Student: A phenylalanine stands out on a helix near the N terminus of our target, bacterial 2-dehydro-3-deoxy-phosphogluconate aldolase. How does this 66-residue minibinder sit around it?

The target sequence: MNKPGRSMFAIAKQKLMPVVIINDVSQAEPLREALKQGGIFTAEVTLRTPNALRIIKIMSEDPDFCVGAGTVLSPGDVDKAQSAGAQFAVSPGLSIAVADECDRAAMPHFPGVATPTEIQRARDLGFNELKFFPAEALGGAQYLKAVVAPFHDMKFIPTGGINLSNVDSYLAVPQVLAVGGSWIVSEKLLAAGDFSAVTSLSREALAQMNSHSS

The starting binder: MTREEKLALLERLNETRIFLGQNADEIAARLGFSPEEAQQFMINVRSLMSRLAMRYKEILFELEAE

Structure prediction before any mutation:
Amino acid sequence: MNKPGRSMFAIAKQKLMPVVIINDVSQAEPLREALKQGGIFTAEVTLRTPNALRIIKIMSEDPDFCVGAGTVLSPGDVDKAQSAGAQFAVSPGLSIAVADECDRAAMPHFPGVATPTEIQRARDLGFNELKFFPAEALGGAQYLKAVVAPFHDMKFIPTGGINLSNVDSYLAVPQVLAVGGSWIVSEKLLAAGDFSAVTSLSREALAQMNSHSS
Amino acid sequence: MTREEKLALLERLNETRIFLGQNADEIAARLGFSPEEAQQFMINVRSLMSRLAMRYKEILFELEAE
């Protein structure tokens, strides 16, 4: 049994899901190690770069790190991500074809929603945990709180425009599981190879987020 | 439950979730479901898989709260 379910549930304990855009294969291991040193044991690597699948494969070789694929748009993307060792899939929207392929692969899947109708549709389709995207552009935590209030049995991962200045507002919403964010793994940090900054930013984020959630 | 019983249950929950997802199509075929019936069955399978994952997370949190 490859990548036991314990690795999959590292997501459930992480309050911050780094959203990584990365194409330099040589940075896969240093980035993973910098995140781990910062207390973060998961990341979503987007499929938007040519080497994303190779980077996922390298990151997945560590049993203590739970790497997933982001920007999963088709059943083929699910299959490629699974073959590369991704332990979960994230989509910007809700596709039945992607959902079904994720079920067949036993791949946890977080489809994106933005409106009550989409949330209700996802609920009707059997989902409990959803990406809420693009969070700031939709109206931020105030909008999220209002739109999710009727859905007591649903959990959300708001993503898009989140940083330390607004993360606490999202964490105040009871249905928020975690937040997605890229500020600790920005393309500028990666271009500079500044992995010590990745570690220090990770620690800073978790210290702030853990003090709020307790 | 004891710690050992909780660890065993974690394994069974995840194995069952995987089994359900991987075998849903075959089950629907064996039962002769129409395309509409098979789609509803897949929705029910997804919902059950999600409930197993939630129970798994609850037990994991109990073990780590020690």

Tutor: That is target F9, which meets A53, Y56 and K57 on the binder's second helix. Earlier in that helix, binder R46 forms salt bridges with target D100 and D103, while the first helix reaches target M8, R104 and A106. These structures and all effects on binding are computed, so treat them as plausible estimates rather than measurements. Each variant is built on, and compared with, the best design so far, called the reference.

Student: What does M49S do in the second helix?

Tutor: It ranks far worse. Binder M49 rests against target D103, and with serine there the complex has no reliable predicted arrangement. Serine is probably too short to supply the packing that methionine offers.

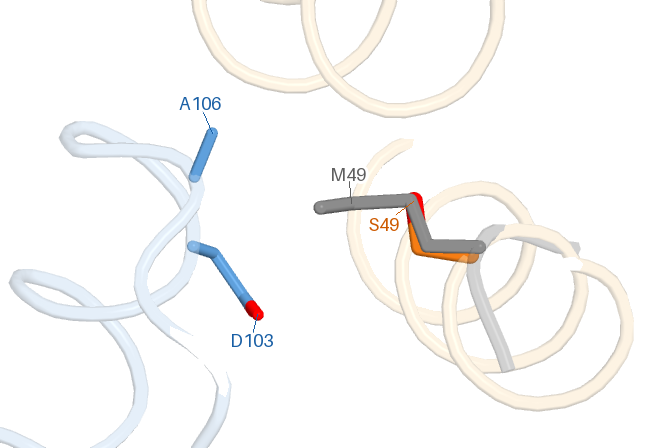
Binder M49S near target D103 and A106, with the old side chain gray, the new one orange and target residues blue. Each close-up shows one of several predicted models, with close polar atoms joined by dashes; the text counts only contacts that most of the models share.

Student: And N14S, in the first helix?

Tutor: This variant is predicted to bind much more weakly. Binder N14 only grazes target M8, yet with serine the binder's placement becomes uncertain. So faint a contact doesn't explain so large a loss.

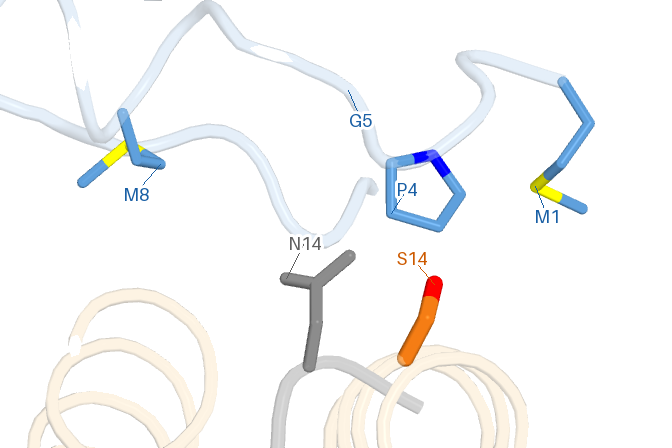
Binder N14S with target M1, P4, G5 and M8.

Student: What about a much larger side chain, A53F?

Tutor: It ranks better and becomes the reference. Alanine touches target F9, whereas the phenylalanine ring reaches M8 and P108, plausibly covering nonpolar surface that a methyl group cannot. The binder also shifts: its L60 settles against target M8, F9 and A12, while its R17 leaves M8 and its Y56 and K57 leave F9.

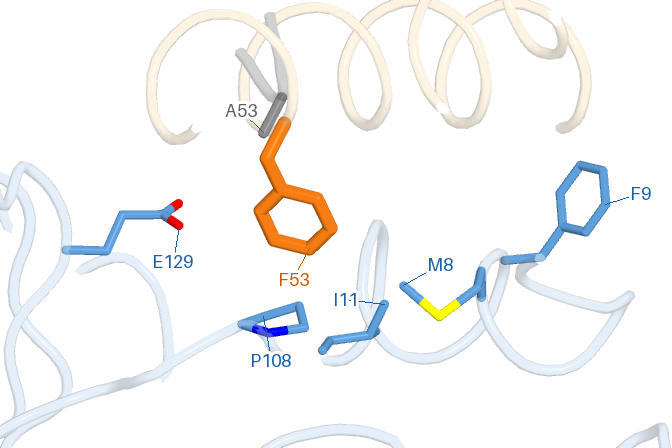
Binder A53F among target M8, F9 and P108.

Student: With F53 in place, how does L60E fare?

Tutor: It is predicted to impair binding severely. Leucine lies on the nonpolar patch of target M8, F9 and A12, and the glutamate variant has no dependable binding geometry. A carboxylate would presumably give up water there with no partner to compensate.

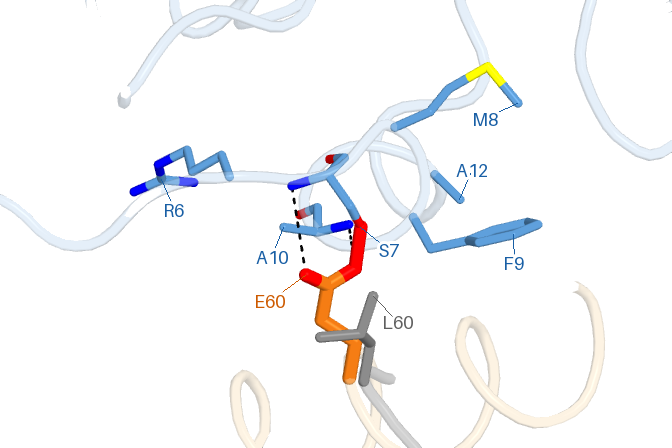
Binder L60E beside target M8, F9 and A12.

Student: And L60F at the same position?

Tutor: That ranks lower. The ring keeps target F9 and reaches P4, but gives up M8 and A12. Binder Y56 and K57 regain F9, while F53 loses target P108. Being hydrophobic seems insufficient here, and leucine's shape may simply fit better.

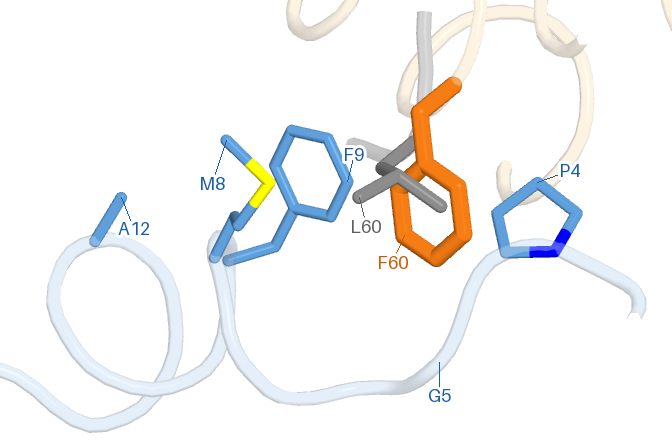
Binder L60F with target P4, M8, F9 and A12.

Student: What happens with N14T?

Tutor: It is predicted to bind more weakly. Neither residue holds a steady target contact in this pose. Elsewhere, binder K57 gains target I11 and binder L60 loses A12, but these small changes leave the cause unclear.

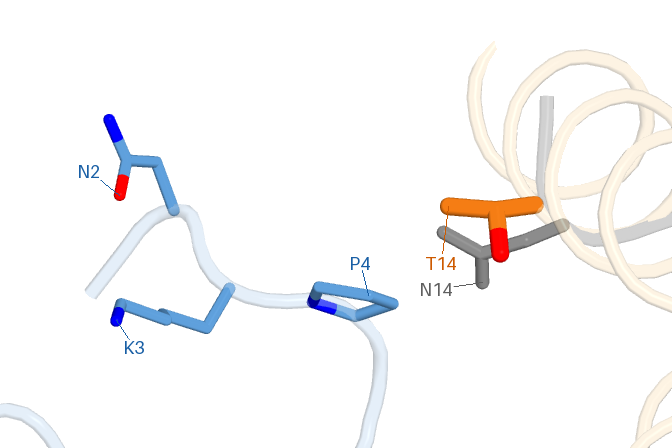
Binder N14T near target N2, K3 and P4.

Student: How about M54W, in the second helix?

Tutor: It ranks worse. Methionine lies against target N128, while tryptophan leans on E129 instead. Binder L60 also loses target A12, and binder E64 its packing against K13, so the bulky ring may disturb how the helix's end is seated.

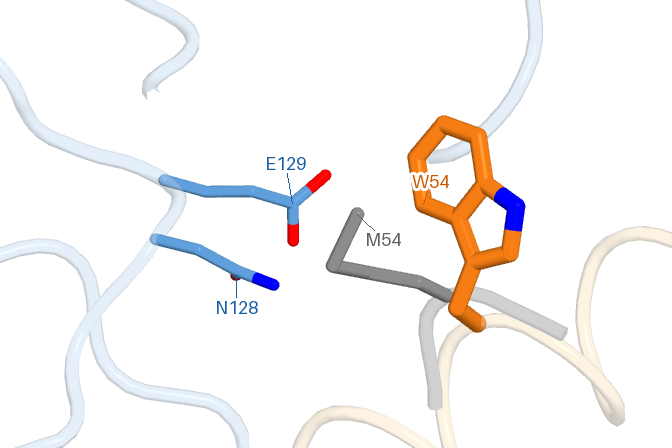
Binder M54W beside target N128 and E129.

Student: What do two replacements together do, S50D/F53L?

Tutor: The pair ranks far lower. In the reference, binder S50 hydrogen-bonds to target N128 and F53 covers M8 and P108; the variant cannot be placed with confidence. Added charge or the smaller nonpolar side chain could be responsible, and this variant can't separate them.

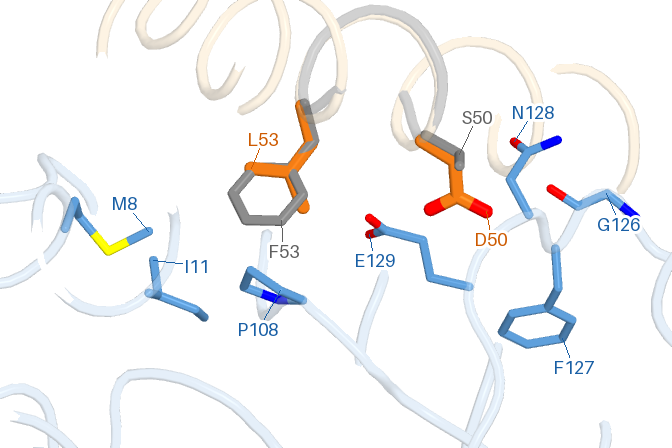
Binder S50D/F53L laid onto the reference pose, with target M8, P108, N128 and E129.

Student: And Q22D/F61Y, one in each helix?

Tutor: Predicted binding is much weaker. Binder Q22 just brushes target R104, and F61 sits against target K13. No trustworthy complex emerges for the variant, so I can't assign the loss to either the new carboxylate or the new hydroxyl.

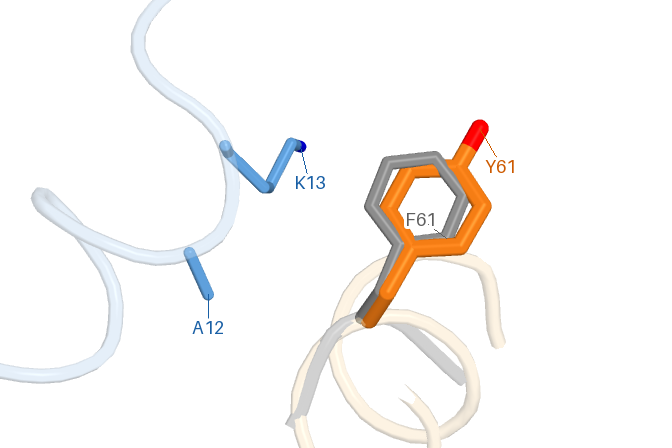
Binder F61Y laid onto the reference pose, near target A12 and K13.

Student: What does L60K give?

Tutor: It ranks lower. Lysine still touches target F9, probably through its hydrocarbon stem, but not M8 or A12. Taken with glutamate and phenylalanine, this suggests that the patch prefers a compact, uncharged aliphatic side chain, and L60 stays.

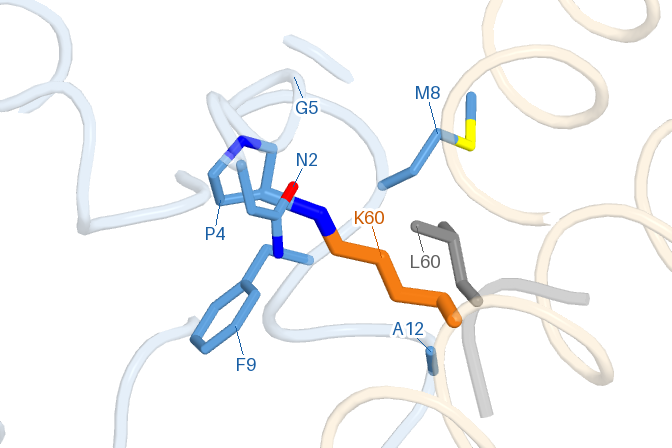
Binder L60K with target M8, F9 and A12.

Student: And a lysine earlier in that helix, M42K?

Tutor: This is predicted to improve binding, so the reference now carries M42K/A53F. Methionine hardly reaches target D100 and D103, whereas lysine forms a salt bridge with D100. The target's positive R104 is close by, but the attraction apparently outweighs that repulsion.

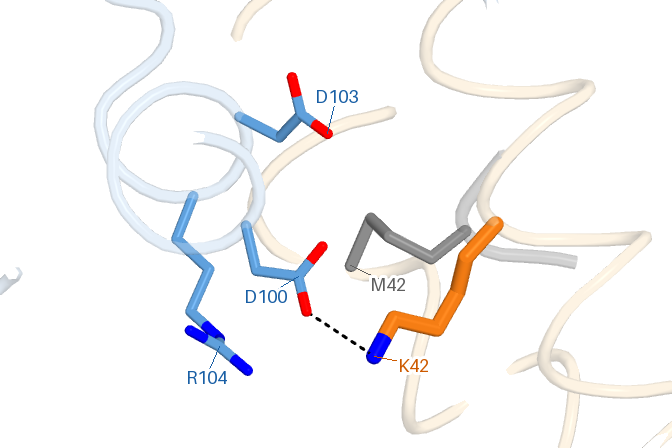
Binder M42K near target D100, D103 and R104.

Student: How does S50D do by itself?

Tutor: It ranks worse. Aspartate keeps serine's hydrogen bond to target N128, adds one to that residue's backbone and packs against it. However, it also brings negative charge close to target E129, which may cost more than the added contacts return.

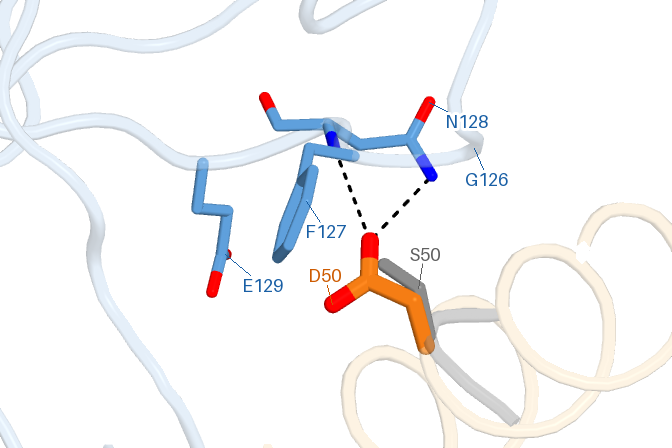
Binder S50D beside target N128 and E129.

Student: What if that position is nonpolar, S50L?

Tutor: It is predicted to bind far more weakly. Leucine touches target F127 but cannot hydrogen-bond to N128. Binder R46 and S47 also lose target G126, and binder M54 loses N128. Both replacements suggest that this target loop suits something small, polar and neutral.

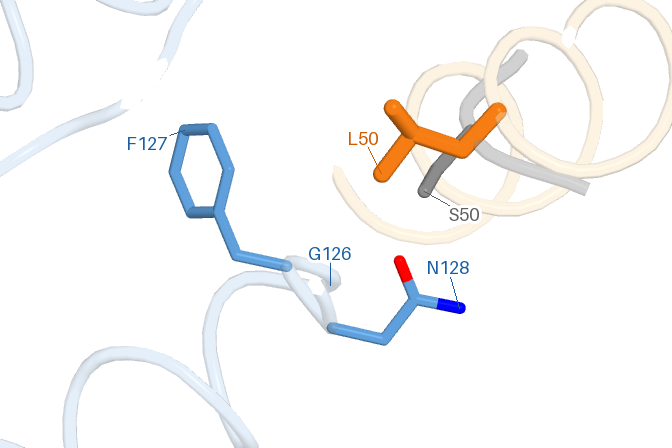
Binder S50L with target G126, F127 and N128.

Student: Back in the first helix, what about R17M?

Tutor: That ranks lower. Arginine donates a hydrogen bond to the backbone of target A106, while methionine touches M1 instead. A contact with the probably mobile tip of the target chain may be poor compensation.

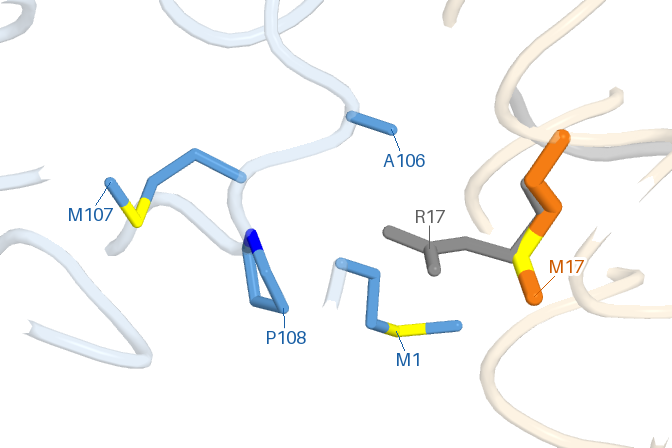
Binder R17M near target M1, A106 and P108.

Student: How does K57V/L63M compare?

Tutor: It ranks far worse. Binder K57 has a salt bridge with target E129 and lies against A12, whereas valine only skims F9 and A12 here. Binder L63 touches F9, but methionine finds no lasting contact. Binder S50 and M54 pick up E129, with M54 leaving N128. Thinner packing around F9 and A12 may matter, though neither replacement can be blamed alone.

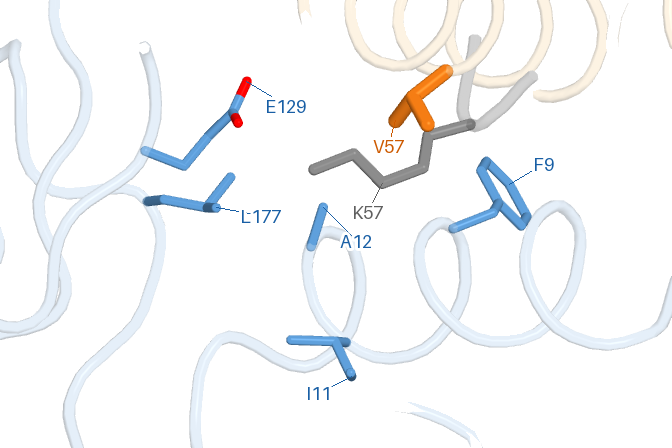
Binder K57V, from K57V/L63M, with target F9, A12 and E129.

Student: And R46Y/K57T?

Tutor: It is predicted to impair binding greatly. Besides its salt bridges to target D100 and D103, binder R46 lies along A99, G126 and F127 and hydrogen-bonds to the L125 backbone. Tyrosine lacks that charge, and threonine cannot replace binder K57's salt bridge to E129. The variant has no convincing docked position. Losing R46 is a plausible cause, but it isn't isolated.

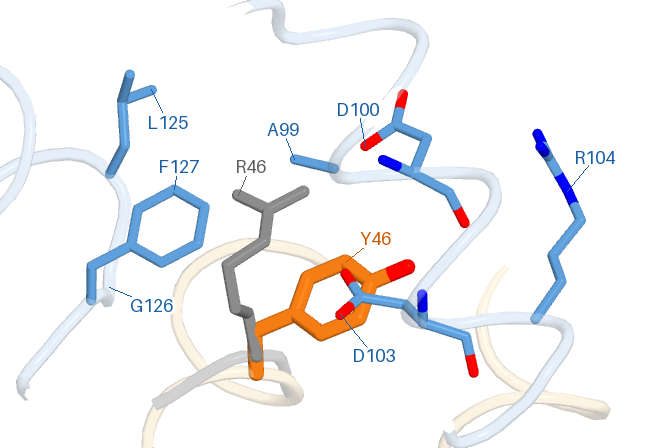
Binder R46Y laid onto the reference pose, among target D100, D103, L125 and F127.

Student: What does Q22W do?

Tutor: It ranks far lower. Glutamine makes only glancing contact with target R104, and with tryptophan the binding mode is unresolved. The ring might crowd this edge of the site, but the contacts don't establish a reason.

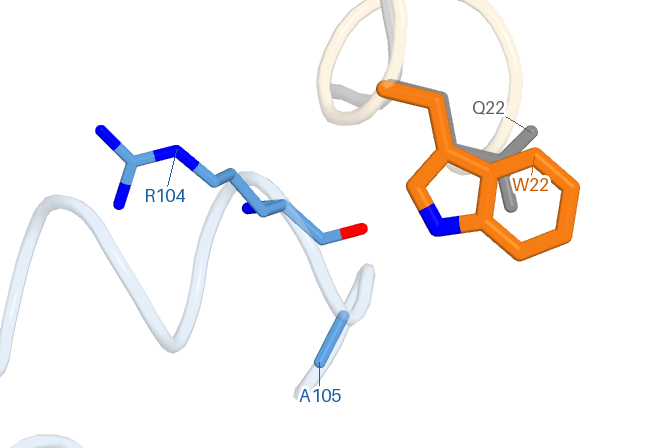
Binder Q22W laid onto the reference pose, beside target R104 and A105.

Student: What about R17I/K57V?

Tutor: It is predicted to bind much more tightly and becomes the reference. Isoleucine trades the hydrogen bond to target A106 for packing against P4. Valine gives up target E129 and A12 to sit on M8 and F9. Binder N14 now lies against target K3 and P4 and hydrogen-bonds to the G5 backbone, although binder M54 loses N128, and Y56 and L60 lose M8.

The two branched, nonpolar side chains seem to fit the target's N-terminal region well together. Since K57V also appears in a much poorer variant, its effect may depend on its partner, and neither replacement earns the credit alone.

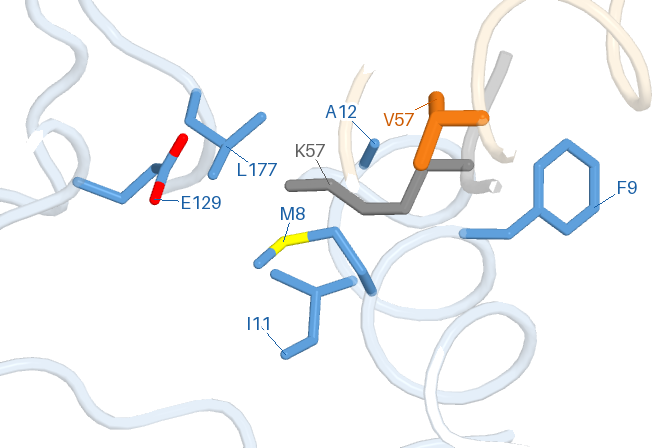
Binder K57V, from R17I/K57V, with target M8, F9, A12 and E129.

Student: Which design ranks highest overall?

Tutor: The one carrying R17I/M42K/A53F/K57V. It ranks far better than the start, and its interface is predicted with confidence.

Its sequence: MTREEKLALLERLNETIIFLGQNADEIAARLGFSPEEAQQFKINVRSLMSRLFMRYVEILFELEAE

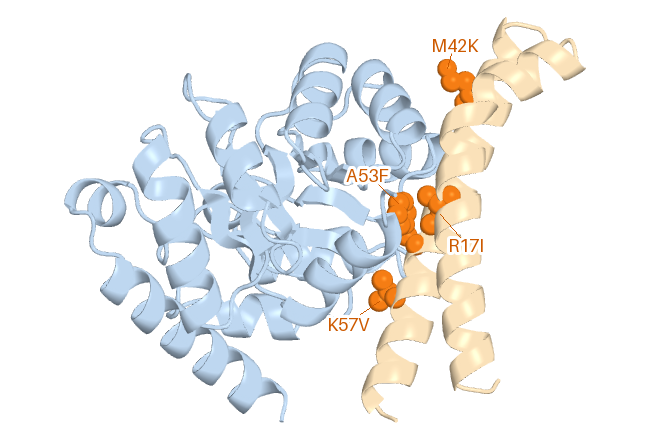
The whole final complex, with the target pale blue, the binder pale orange and the side chains of R17I/M42K/A53F/K57V as orange spheres.

Student: So what does this target want from a binder?

Tutor: The predictions favor well-fitted nonpolar cover for its N-terminal helix. Binder F53 spans target P4, G5, M8 and P108. Binder I17 and V57, supported only as a pair, meet P4 and M8/F9 respectively, while L60 and F61 gather around F9. At the edges, binder E11 and E64 form salt bridges with target K3 and K13.

The target's acidic D100 and D103 favor positive partners, binder K42 and R46, with the long M49 alongside. Between the two regions, target N128 and E129 are best met by the small, neutral hydroxyl of binder S50.

The predictions argue against charge or an aromatic ring at binder position 60, an acid or a larger nonpolar group at 50, serine at 49, and tryptophan at 22 or 54. They also favor keeping N14: even where it makes little contact, both serine and threonine rank lower.